Mutating a minibinder against the phosphohistidine phosphatase SixA

The binder covers a surface of SixA made mostly of loops, with some helical residues, where a cluster of positive side chains lies alongside exposed hydrophobic ones. The binding labels here rest on assessments of predicted structures, so structures and outcomes alike are computed rather than measured.

Target sequence: MRLYLVQHGKSLSEAEDPRRPLSPEGREETQRMADWLRELGIRVPEIWHSTKLRARETAEILAEALGARTVEKEGLAPLDDPLPVAEVLKDRAEDLLIAGHLPFLSRLTSLLLTGDPEKEVVKFRFSGCLALLREDFWRMDWFLKPELRR

Starting binder, 81 residues: DENEFDDLLEYIKEILAEMEKARANGNSGQFKYQKRYKKFIKLVFRILDDNDFSDEEQKIFQKYIKKLKKLIDDDEFSDSN

The binder makes contact through helix 1 and helix 2. Each variant is compared with the template, the best design up to that point, which at the outset is the starting binder. Mutations always refer to binder residues.

The first variant combines D6S in helix 1 with V44Y in helix 2. D6 only grazes target R20, and V44 is in similarly light contact with target L79. The pair is predicted to be harmful, and the template stays. No reliable binding pose emerges. Tyrosine may be too bulky for the space valine occupies, but the two mutations cannot be separated.

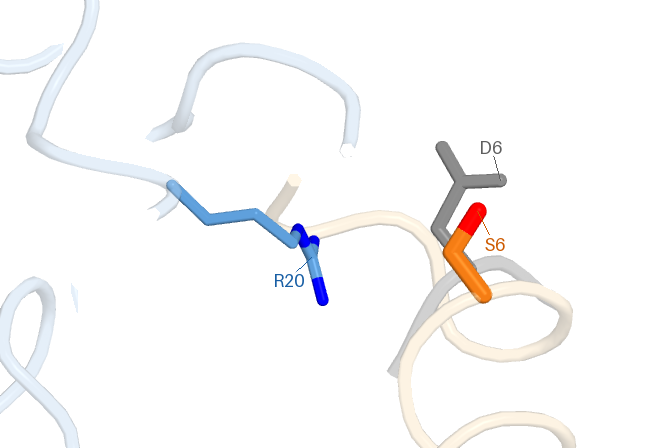
D6S near target R20, overlaid on the template's pose, with the old side chain gray, the new one orange and target residues blue. Dashes in these pictures mark polar contacts in a single prediction; the discussion ignores those that don't recur across predictions.

Next come E10D and I47K. E10, in helix 1, forms salt bridges with target R20, K52 and R54, while I47, in helix 2, rests against target P103. Predicted affinity falls, and both are dropped. The model cannot place this variant with confidence. Aspartate keeps the charge but has less reach, and lysine brings a charge to a hydrophobic contact, so either could be responsible.

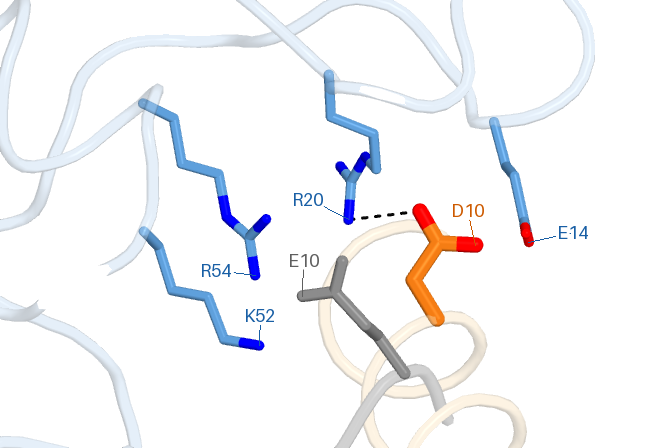
E10D with target E14, R20, K52 and R54.

F40Y and L43N both alter helix 2, where F40 lies against target L79 and L43 touches target L79 and R107. Together they are predicted to be deleterious, so neither is kept. The pose is again uncertain. Replacing leucine with a polar amide plausibly weakens the packing, though the hydroxyl added at position 40 could also matter.

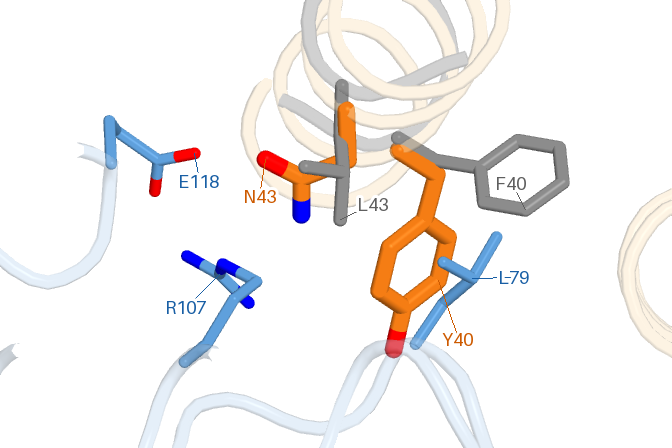
L43N and F40Y overlaid on the template's pose, with target L79, R107 and E118.

Another variant carries I15L, Q34V, F40N and V44L. I15 in helix 1 and Q34 in helix 2 have no lasting contact with the target, whereas F40 packs against target L79 and V44 brushes it. The set is predicted to be helpful and becomes the template. L44 now packs against L79, N40 hardly reaches it, and L15 and V34 make no stable contact. Binder D6 also gains a backbone hydrogen bond with target R20. The longer leucine may take over packing from the phenylalanine, but no single mutation can be credited.

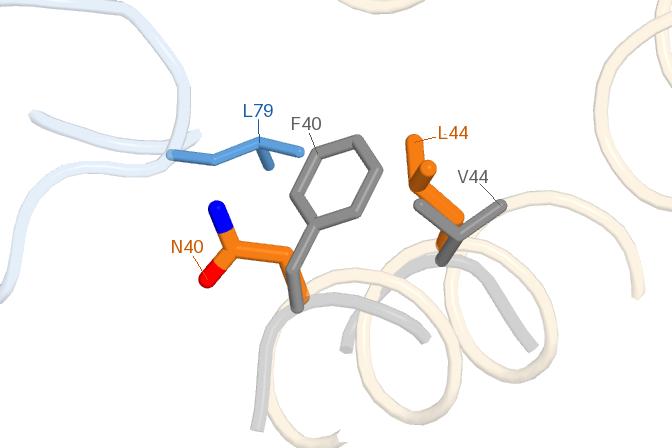
F40N and V44L around target L79.

E14Q, L43I, R46P and I47F are tried together. Binder E14, in helix 1, pairs with target K52. In helix 2, L43 touches target L79 and R107, R46 forms a salt bridge with target E118 while sitting near the like-charged R107, and I47 meets target P103. The predicted effect is harmful, and the template is unchanged. There is no dependable pose to inspect. Likely costs include the lost charge pairs and the proline, which lacks the backbone hydrogen bond donor that a helix uses.

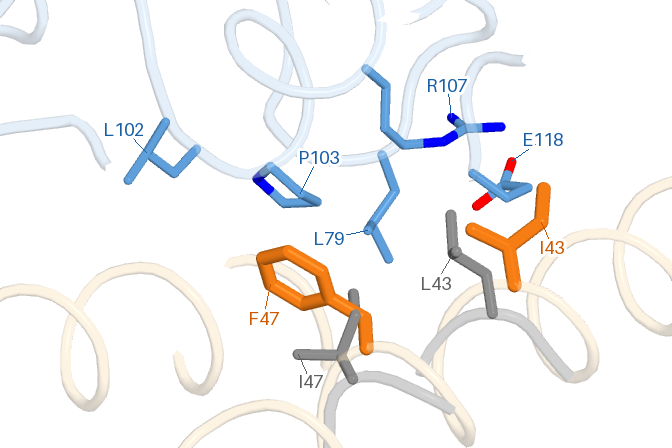
L43I and I47F overlaid on the template's pose, with target L79, L102, P103, R107 and E118.

Y11T is a single mutation in helix 1, where the tyrosine lies across target A77, P78 and L79. Predicted affinity rises sharply, and this variant is the new template. T11 touches only L79. Binder L15 now reaches L79 too, while L43 and L44 lose contact with it, and binder D50 comes near the like-charged target E120. The smaller side chain may let helix 1 settle more comfortably against this loop. The gain belongs to Y11T, even though the position now touches less of the target.

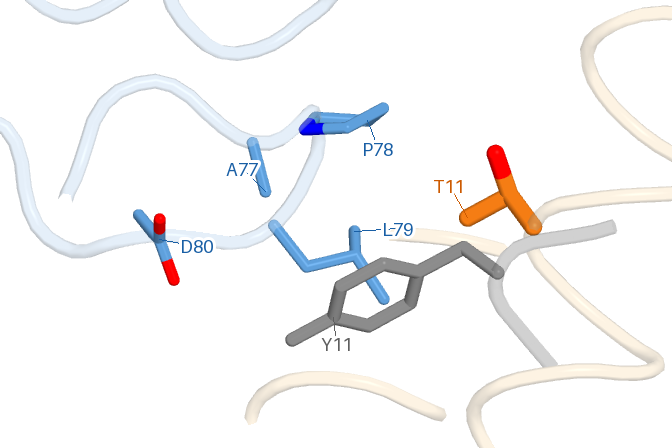
Y11T with target A77, P78, L79 and D80.

K13L replaces a helix 1 lysine that forms a salt bridge with target E14. On its own, the mutation is predicted to be deleterious, and K13 is retained. Leucine finds no lasting partner on the target. The simplest reading is that the charge pair contributes to the interface and a hydrophobic side chain offers the glutamate nothing in its place.

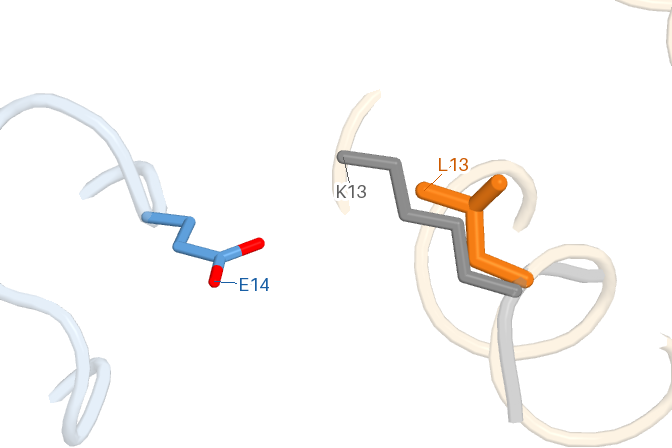
K13L beside target E14.

D6H changes a residue that now rests against target S13 and has a backbone hydrogen bond with target R20. The mutation is predicted to be neutral, so the template stands. Histidine keeps the S13 contact without the hydrogen bond, which suggests that neither this bond nor a negative charge is essential at position 6.

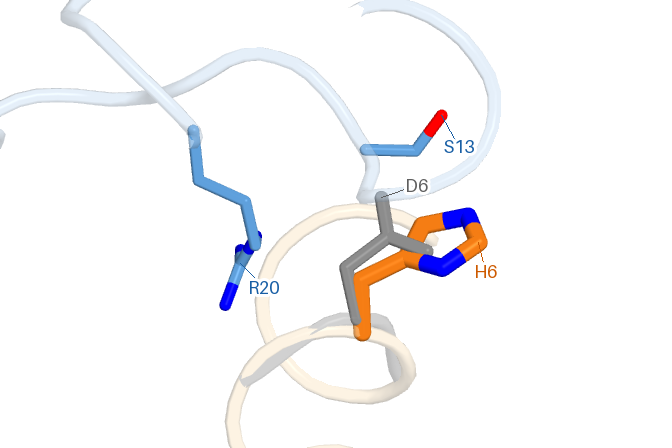
D6H with target S13 and R20.

E10M and E14D act on the acidic face of helix 1. E10 pairs with target R20, K52 and R54, and binder E14 with target K52. Predicted affinity drops, and the pair is set aside. M10 lies against target E14 and R20 but cannot form salt bridges, while D14 still pairs with K52. Binder D7 picks up target F126, T11 picks up target P78, and D50 is no longer near target E120. The lost charge at position 10 is the likelier cause, although it is not tested alone.

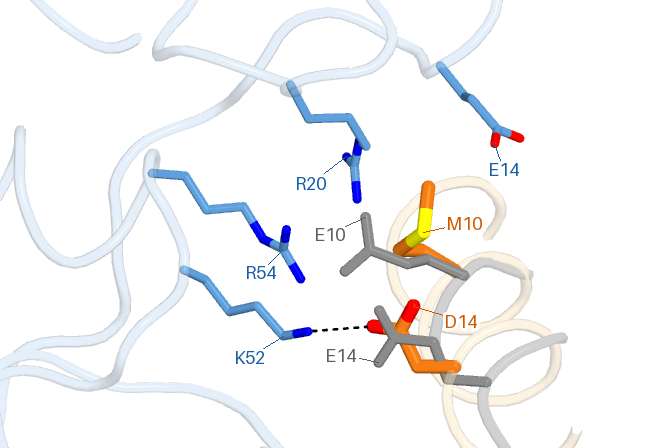
E10M and E14D with target E14, R20, K52 and R54.

The next variant has D7Q, K39N, N40T and R46E. D7, in helix 1, hydrogen bonds to target H8 and forms salt bridges with target R20 and R54. In helix 2, K39 sits near the like-charged target R107, N40 touches target L79, and R46 pairs with target E118. This combination is predicted to be very harmful and is discarded. The binder has no convincing placement. Glutamine removes a negative charge from the basic cluster, and E46 would face another glutamate, so both are plausible causes.

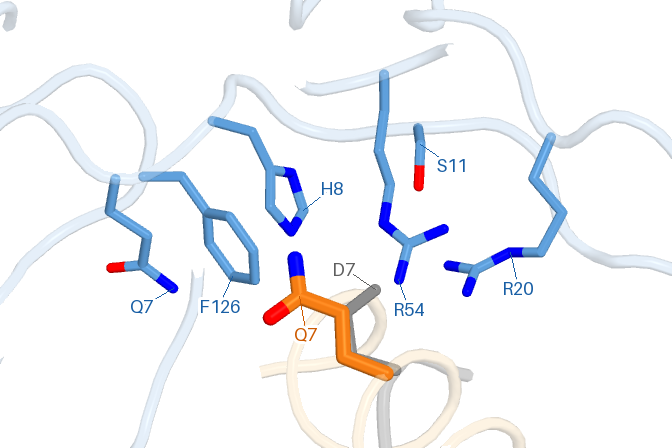
D7Q overlaid on the template's pose, with target Q7, H8, S11, R20, R54 and F126.

D7N comes with K13L, R46V and I47L. The original residues engage the target at H8, R20 and R54 (D7), E14 (K13), E118 (R46) and P103 (I47). Predicted affinity falls steeply, leaving the template in place. The pose is unresolved. Asparagine has nearly the shape of aspartate but lacks its charge, and the salt bridges at 13 and 46 are removed too. K13L is already unfavorable alone, so the loss cannot simply be assigned to D7N.

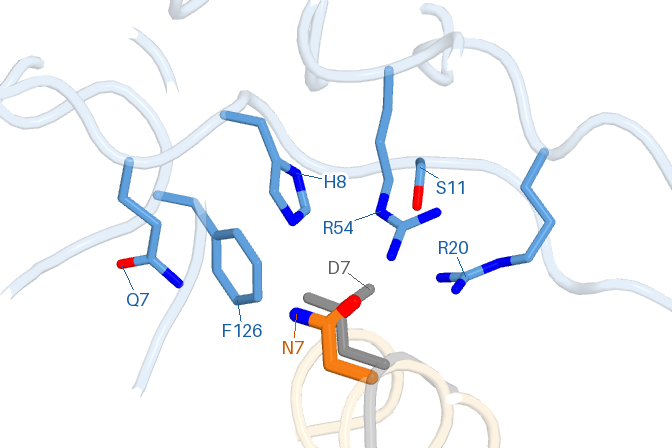
D7N overlaid on the template's pose, with target Q7, H8, S11, R20, R54 and F126.

D6S, D7G, L15E and I47L form another set. D6 contacts target S13 and R20, D7 engages target H8, R20 and R54, L15 rests on target L79, and I47 on target P103. The set is predicted to be strongly deleterious, and none of it is carried forward. No trustworthy pose is found. Glycine removes the carboxylate and tends to loosen a helix, while E15 puts a charge beside a leucine, and either might undo the interface.

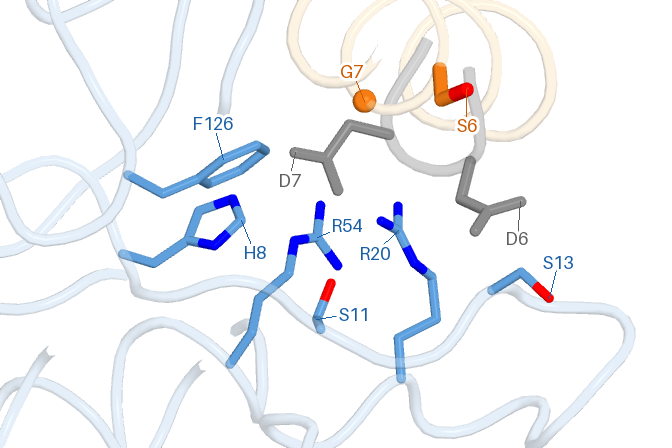
D7G and D6S with target H8, S11, S13, R20, R54 and F126.

D6N is paired with F45I. D6 touches target S13 and has its backbone hydrogen bond with target R20, whereas F45, in helix 2, has no regular target contact. The pair is predicted to be beneficial and becomes the template. N6 keeps only the S13 contact, and I45 still has no partner. Binder N3 loses a hydrogen bond to the backbone of target S11, and D50 is no longer close to target E120. Easing that repulsion might help, but the contacts do not clearly explain the gain or show which mutation provides it.

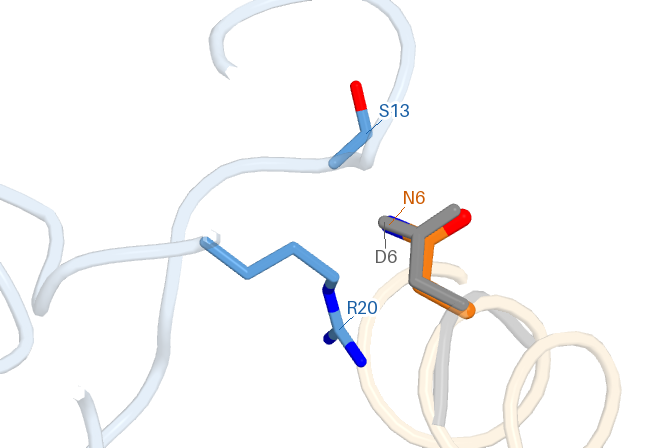
D6N with target S13 and R20.

E4Q and E10K both remove acids from helix 1. E4 lies against target F126, and E10 bridges to target R20, K52 and R54. A large fall in affinity is predicted, and the template is kept. The model settles on no clear pose. A lysine facing these positive side chains would turn attraction into repulsion, which makes E10K the main suspect, though E4Q may contribute.

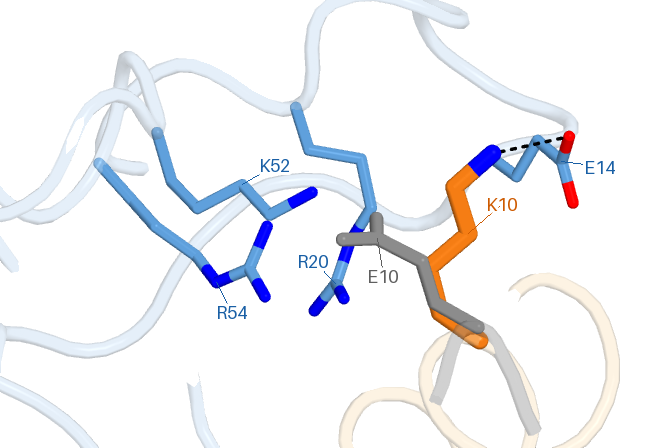
E10K with target E14, R20, K52 and R54.

N3D and N40D each turn an amide into an acid. N3, near the start of helix 1, touches target K10 and F126, and N40 touches target L79. The two are predicted to be harmless but bring no gain, so the template does not change. Both aspartates keep the same contacts, and D3 forms no salt bridge with K10. These positions appear to accept a small polar side chain, whether neutral or acidic.

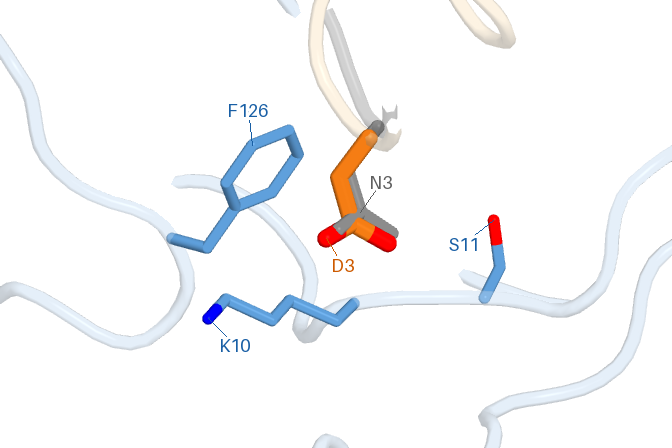
N3D with target K10, S11 and F126.

N3R is combined with R46Q. N3 contacts target K10 and F126, and R46 pairs with target E118 while lying near target R107. The result is predicted to be severely harmful, and both are rejected. The binder shifts on the target. R3 keeps only F126, and Q46 holds E118 through packing and a hydrogen bond instead of a salt bridge. Binder E4 trades F126 for a salt bridge with target K123, and N6 loses target S13, which E10 now touches. D7 gains F126 but loses its hydrogen bond to target H8. Repulsion between R3 and target K10, the weaker link to E118, or both may drive the shift.

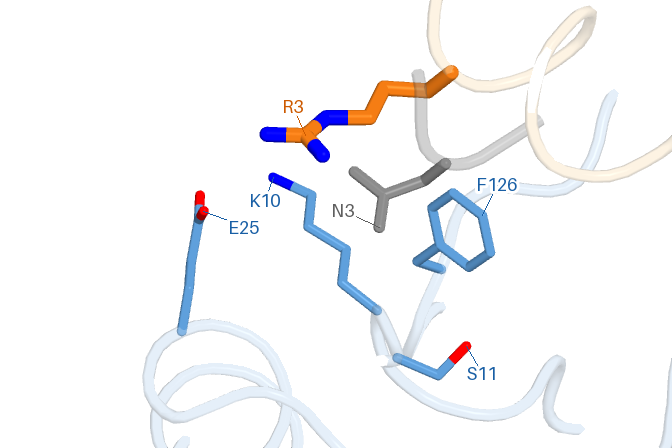
N3R with target K10, S11, E25 and F126.

The best design overall carries D6N, Y11T, I15L, Q34V, F40N, V44L and F45I. Its predicted binding is much stronger than that of the starting binder, and its interface is modelled with confidence.

Final binder: DENEFNDLLETIKELLAEMEKARANGNSGQFKYVKRYKKNIKLLIRILDDNDFSDEEQKIFQKYIKKLKKLIDDDEFSDSN

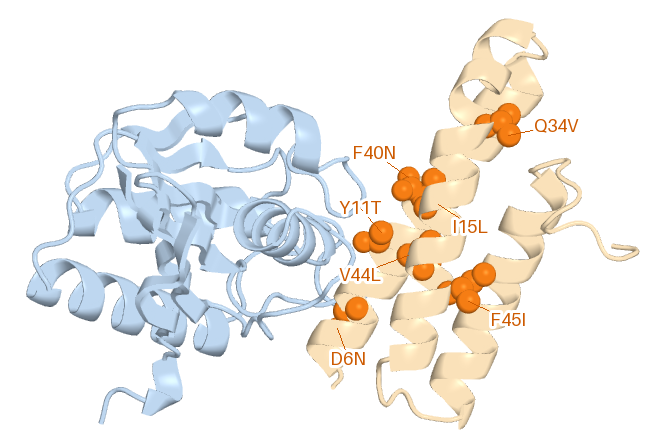
The final complex, with the target pale blue, the binder pale orange and side chains that differ from the start shown as orange spheres.

The predictions favor a binder whose helix 1 complements the target's charges. Binder D7 and E10 meet the basic cluster of target R20, K52 and R54, with D7 also bonding to target H8. Binder E14 pairs with target K52, K13 with target E14, and, from helix 2, R46 with target E118. Only the role of K13 is isolated by a single mutation, but every variant that replaces one of these residues is predicted to bind less well.

Around target L79, the predictions favor threonine over tyrosine at binder position 11, along with leucines at 15 and 44, which both touch L79 in the final model. A small polar residue is accepted at 40. Hydrophobic L43 and I47 cover target P103, and no variant replacing either improves on its template. Position 6 tolerates asparagine or histidine, and position 3 asparagine or aspartate. The changes to avoid, mostly inferred from combined mutations, are losing or reversing the paired charges, placing positive side chains against the target's basic residues, putting charges on the hydrophobic contacts, and introducing proline or glycine into the binding helices.